The target is the hydrogenase maturation factor HypA from Coriobacteriaceae: MHELGIVSGILETVTAAAREAGASRVVAVSLRIGDLREVVPESLDFAWEVLTEEDPITCGCKLEVEEVHPRSRCLACGEEFDHDRFHVRCPACGGRDTHLLRGRELDLVSMEVES

The starting nanobody, numbered sequentially along its chain: QVQLVESGGGLVQPGGSLRLSCAASGFSFSSGEHKAMGWFRQAPGQGLEAVAAIYLPYMIKYYADSVKGRFTISRDNSKNTLYLQMNSLRAEDTAVYYCAAGEDKPILLAEYYDYWGQGTLVTVSS

Co-folded model of the target and the binder:
């Protein structure tokens, strides 16, 4: 499952960072995930629950996710616009030559720990 | 030269709120220097207690059990300022609050913080 790999990688980073900081538990994690990552929220939540439960340092850890909608700039006319993930066309000029400004994030924004 | 200046302390009634600010100069939060920043406090006749801390690169946040759910630590890179939002204040929160910055771990031990502000007094009393 795509989301299991994502969560596994995040939890490796989270547990390593918590140990480096001298903490014994991670109680919350905040992520930013762009729509172009194609993450299914229900699958992400399931993977999170399963994988955090396996380790005392993360057991019961809460997950918060900020969704990021795609946005691009038209390279022909400079128009910036929001769009979906399927078709990217400039709404002002019809151009297809665009530069992605956001929508592909997979960022660990913050985490809360206990000693 | 690194300087930390606290503000926002004062007298407040139990159940009230205050926001402490710590303006940093001599380094930029955006530079990645001083990976640990935190708030410590010292009540009259007591030792120094860690209240809350942030550790980079992942904005790792810590809160002392006595303040959990009531206090929120945050930072604003554009203003080079660390904040402590203190809600539901209690008499036992009365202390001088210090802002600190350091490069090393662990984030809970004052000895690993290299730079300290002069403190701001918070008094919680009816």
């Amino acid at each position: 499952m795509h989301e299991l790999g994502i969560v596994s990688g995040i939890l490796e980073t989270v547990t390593a960072a918590a140990r480096e900081a001298g903490a014994s538990r991670v109680v919350a994690v905040s992520l930013r995930i762009g729509d172009l990552r194609e993450v299914v929220p229900e699958s992400l939540d399931f993977a999170w629950e399963v994988l955090t439960e396996e380790d005392p340092i993360t057991c019961g850890c809460k997950l918060e996710v900020e969704e990021v909608h795609p946005r691009s700039r038209c390279l022909a006319c400079g128009e910036e616009f929001d769009h979906d993930r399927f078709h990217v066309r400039c709404p002002a000029c019809g151009g297809r030559d665009t530069h992605l400004l956001r929508g592909r994030e997979l960022d660990l924004v913050s985490m809360e720990v206990e000693s | 030269q690194v300087q930390l200046v606290e503000s926002g302390g004062g007298l407040v009634q139990p159940g009230g709120s205050l926001r402490l600010s710590c303006a940093a100069s001599g380094f930029s939060f955006s530079s990645g220097e001083h990976k640990a920043m935190g708030w410590f406090r010292q009540a009259p006749g007591q030792g120094l207690e860690a209240v809350a801390a942030i550790y980079l690169p992942y904005m790792i946040k810590y809160y002392a059990d006595s303040v959990k759910g009531r206090f929120t630590i945050s930072r604003d890179n554009s203003k080079n300022t660390l904040y402590l939002q203190m809600n539901s204040l209690r008499a036992e929160d009365t202390a001088v609050y210090y802002c600190a910055a350091g490069e090393d771990k662990p984030i809970l031990l004052a000895e690993y913080y290299d730079y300290w502000g002069q403190g701001t007094l918070v008094t919680v009393s009816s």

Every structure and binding outcome here is computed, and none has been measured.

With M59T/I60L/K105N, predicted binding is far weaker than for the starting nanobody, which remains the baseline. Originally, M59 in CDR2 touches target S110 and forms a backbone hydrogen bond with M111, while I60 lies against target A17, M111 and V113. K105 in CDR3 meets target E20 and A21. The mutant cannot be placed reliably, and the loss cannot be traced to one mutation.

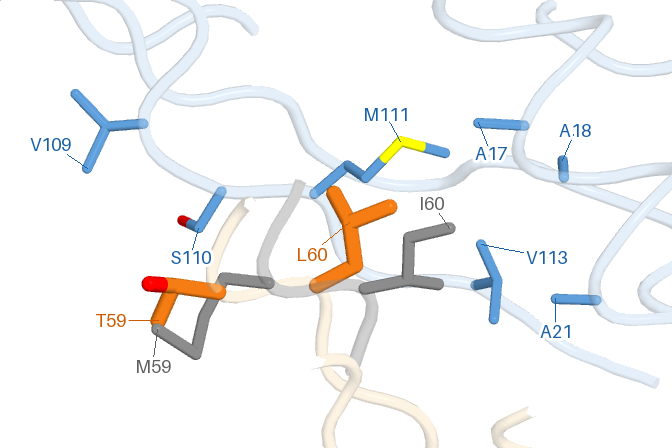
I60L and M59T laid onto the earlier pose near target A17, S110, M111 and V113, with old side chains gray, new ones orange and target residues blue. Here and below, any dashes link polar atoms that lie close in one sampled model; only those that persist from model to model count as bonds in the text.

Y58S/I60L/K61I also makes predicted binding much weaker, leaving no dependable pose. It removes the CDR2 ring that rests on target T13, A17 and L108, and reshapes position 60. It also puts a branched hydrophobe at 61, whose backbone normally hydrogen-bonds to target M111 and V113. Any of these could contribute.

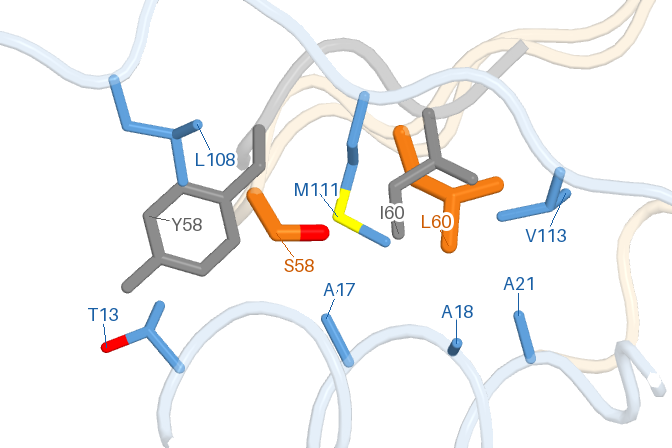
I60L and Y58S near target T13, A17, L108, M111 and V113.

I60V strengthens predicted binding and becomes the baseline. Valine, one carbon smaller, keeps target M111 and V113 but loses A17, as does binder Y58. Meanwhile, binder Y55 gains target E20 and binder I107 gains target A21. The smaller beta-branched side chain may let the neighboring loops settle better against the target helix.

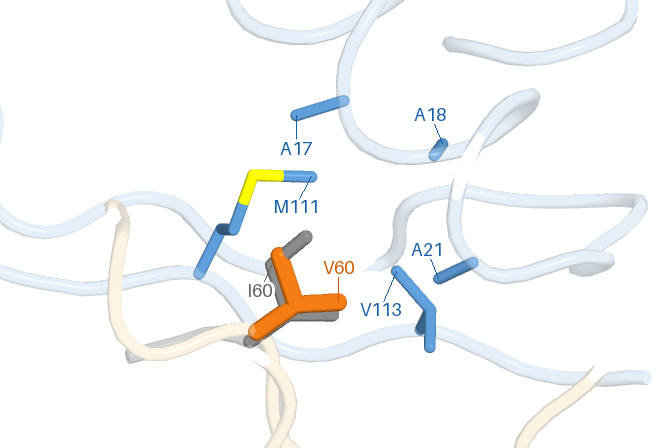
I60V among target A17, A21, M111 and V113.

Predicted binding falls sharply with Y58I/V60L/P106W. In the baseline, Y58 touches target T13 and L108, V60 sits against the target strand, and P106 in CDR3 meets target G22. No trustworthy pose emerges for the mutant. Leucine at 60 again accompanies a large loss, which makes it a suspect, though it has not been isolated.

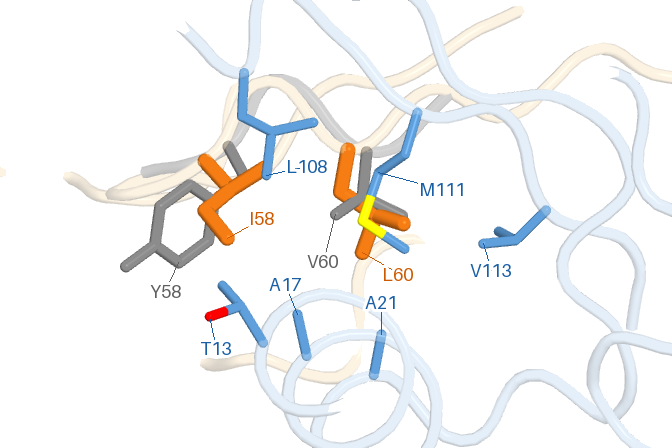
Y58I and V60L near target T13, L108, M111 and V113.

Y55F leaves predicted binding about the same, so tyrosine stays. Either ring at this CDR2 position lies against target E20 and A21, suggesting that the hydroxyl adds little in this background.

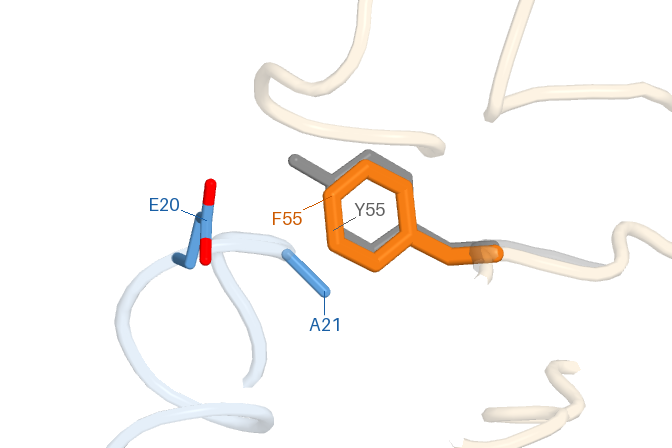
Y55F beside target E20 and A21.

For K105Y, predicted binding is weaker. Tyrosine retains the contacts with target E20 and A21, and binder Y58 regains target A17. However, binder I107 loses both its packing and its backbone hydrogen bond with target A21. The bulky ring plausibly shifts CDR3, so that a nearby residue pays for the mutation.

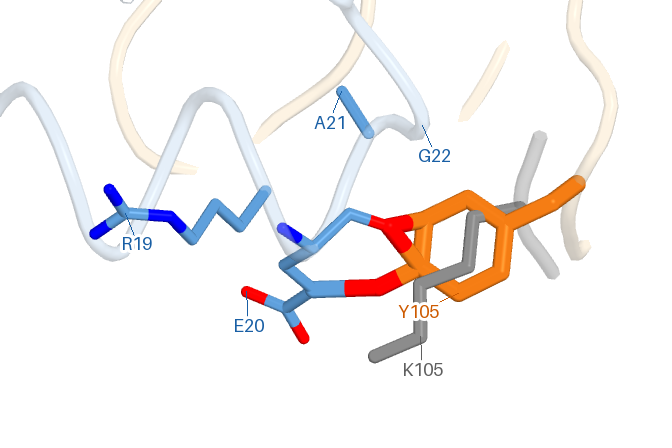
K105Y beside target R19, E20, A21 and G22.

V60W gives far weaker predicted binding. Valine fits against target M111 and V113, whereas the tryptophan mutant has no reliable placement. The likely explanation is that an indole is too large for the space between the target's helix and strand.

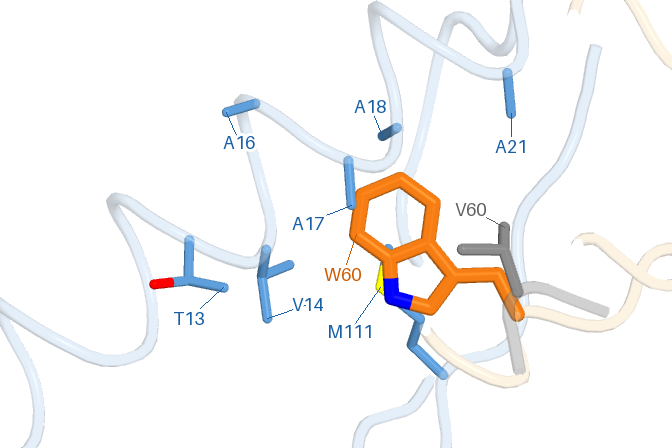
V60W laid onto the earlier pose near target V14, A17, A18, A21 and M111.

M59T/V60A/K61F is likewise predicted to bind much more weakly. It rewrites the CDR2 stretch that pairs with the backbone of target M111 and V113, and the resulting pose is too uncertain to read. Alanine may underfill the space at 60, or the flanking mutations may disturb the pairing, since side chains influence backbone shape.

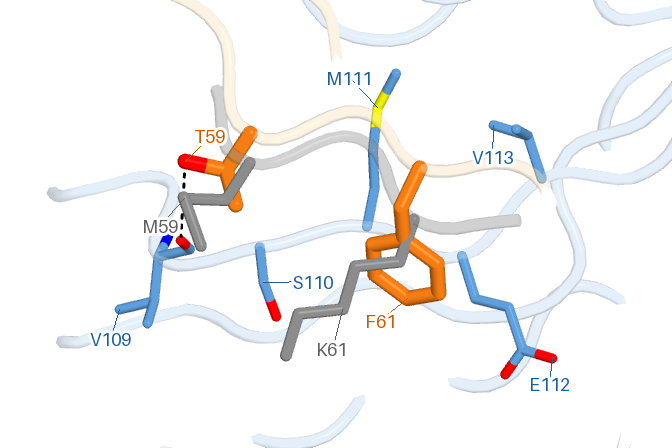
K61F and M59T along target V109 to V113.

A large drop in predicted binding follows Y55L/Y58V/P106L. L55 keeps target A21 but loses E20, V58 trades target T13 for M111, and L106 touches target A21 instead of G22. Binder I107 also loses its hydrogen bond and packing with target A21, and binder L108 leaves target S115. Both the missing aromatic rings and a loosened CDR3 could matter.

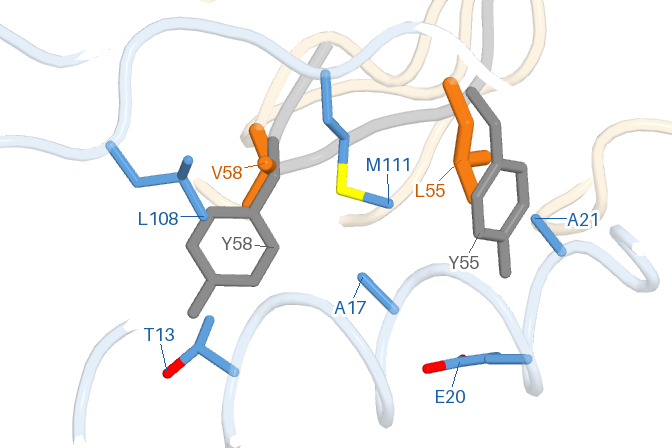
Y58V and Y55L near target T13, E20, A21, L108 and M111.

With Y58G/K105N/P106L, predicted binding is again far weaker, and the I60V baseline stands. Glycine removes the side chain that reached target T13 and L108, while the other mutations alter the CDR3 segment facing target E20 to G22. Losing proline and adding glycine could make both loops more flexible, but there is no credible pose to check.

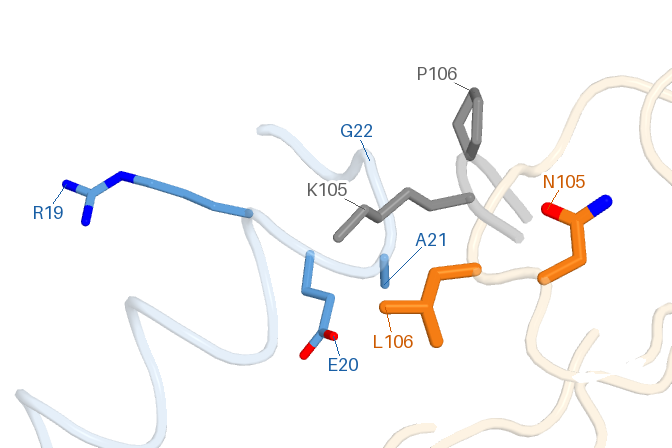
P106L and K105N laid onto the earlier pose near target R19 to G22.

M59S makes predicted binding much stronger, and the baseline becomes M59S/I60V. Serine preserves the contact with target S110 and the backbone hydrogen bond to M111. Elsewhere, binder Y55 gains a hydrogen bond to target E20, V60 reaches target A21, and Y62 meets target V113. Binder I107 and L108 release target A21 and S115, respectively. The gain may come from a reseating that favors CDR2 in this background.

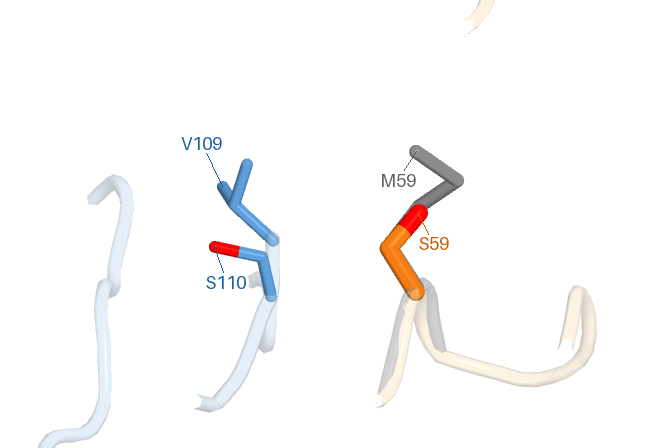
M59S beside target V109 and S110.

Predicted binding is essentially unchanged by I107M, which is not kept at this step. In this baseline, neither isoleucine nor methionine at that CDR3 position makes lasting contact with HypA.

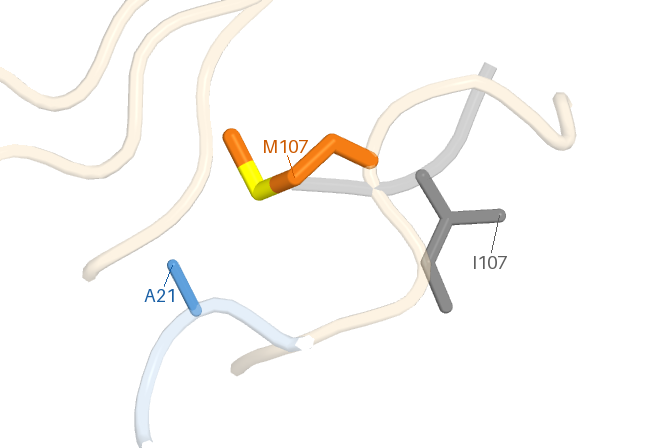
I107M near target A21.

Y112N makes no appreciable difference to predicted binding either, and the baseline holds. This CDR3 position has no persistent target contact with either side chain, which fits its tolerance.

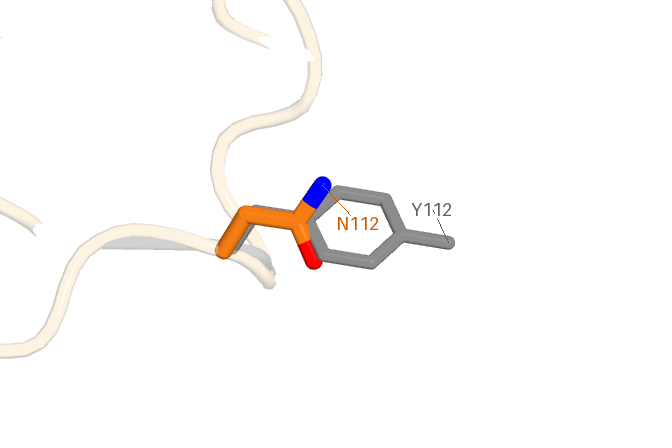
Y112N, with no target residue close enough to draw.

Y58V/S59L/Y62L weakens predicted binding greatly. Y62 in CDR2 hydrogen-bonds to the backbone of target A23 and touches A23, V113, E114 and S115, whereas leucine retains only V113. V58 exchanges target T13 for A17 and M111, L59 keeps serine's contacts, and binder V60 loses target A21. The loss of Y62's reach and hydroxyl is a plausible cause, but Y58V also appeared in an earlier large drop.

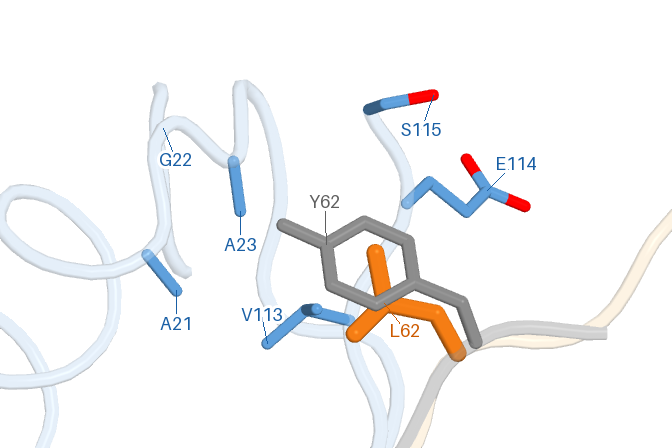
Y62L near target A23, V113, E114 and S115.

K105M is predicted to bind far more weakly. In this baseline, lysine touches target A21 and G22, while methionine keeps only A21. That small contact change hardly explains so large a loss. Since tyrosine also hurts here, the positive charge near target E20 may matter, although no salt bridge from K105 is modelled.

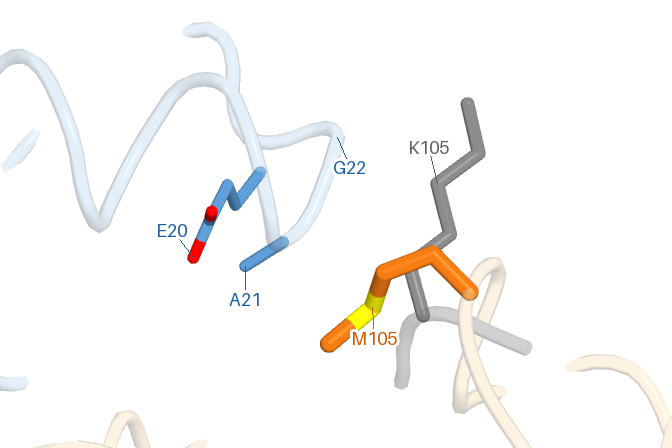
K105M beside target E20, A21 and G22.

S59M/I107M/Y112N yields stronger predicted binding and is carried forward. M59 keeps the same contacts with target S110 and M111, and N112 still makes no steady contact. M107 now rests on target A21 and forms a backbone hydrogen bond with it. K35 in CDR1 gains a salt bridge to target E20, and binder P106 and L108 meet target G22 and S115, respectively. In exchange, binder Y55 loses its hydrogen bond to target E20, and Y62 leaves target V113 and E114. I107M and Y112N were each neutral alone, and serine previously beat methionine at 59, so the mutations appear to depend on one another.

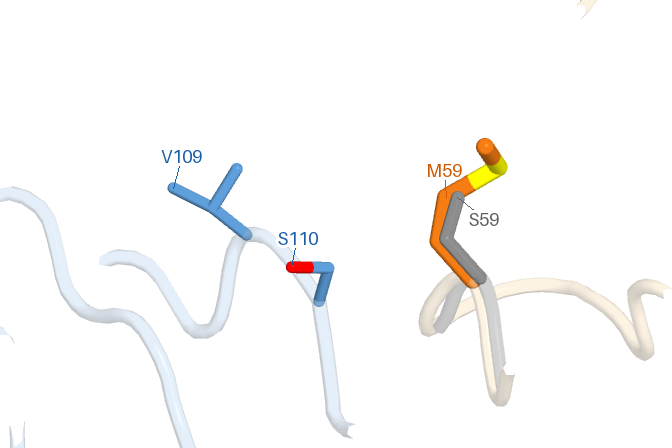
S59M beside target V109 and S110.

The best design overall is I60V/I107M/Y112N relative to the start, with a confidently modelled interface and far stronger predicted binding: QVQLVESGGGLVQPGGSLRLSCAASGFSFSSGEHKAMGWFRQAPGQGLEAVAAIYLPYMVKYYADSVKGRFTISRDNSKNTLYLQMNSLRAEDTAVYYCAAGEDKPMLLAENYDYWGQGTLVTVSS

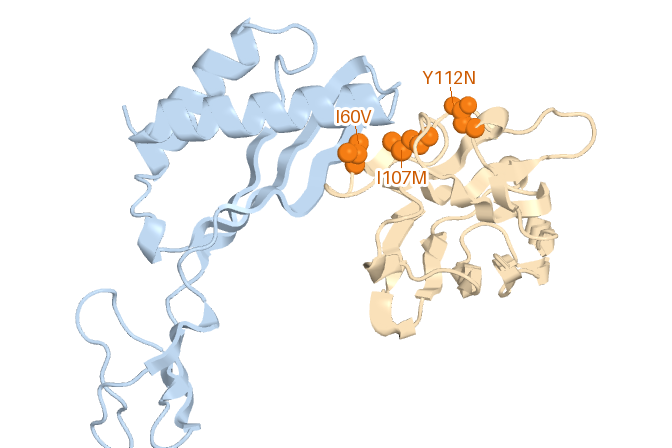
The whole final complex, with HypA pale blue, the nanobody pale orange and side chains that differ from the start as orange spheres.

The predictions favor a binder whose CDR2 backbone, at 59 and 61, pairs with the HypA strand at M111 and V113. Between them, position 60 does best with a compact hydrophobe: valine beats isoleucine, tryptophan is strongly disfavored, and leucine and alanine appear only in combinations with much weaker predicted binding. Position 59 can take serine or methionine, with the preference apparently depending on CDR3.

Around that core, the models favor an aromatic ring at 55 against target E20 and A21, and lysine over tyrosine or methionine at 105. Keeping binder Y58, K61, Y62 and P106 is prudent, though their replacements were only tested in combination. In the best design, M107 holds target A21, binder Y63 and L108 touch target E112 and S115, and K35 and K68 form salt bridges with target E20 and E114. Binder position 112 tolerates either tyrosine or asparagine. Above all, the predictions argue against crowding position 60, removing the lysine at 105, and assuming that a mutation behaves the same way in every background.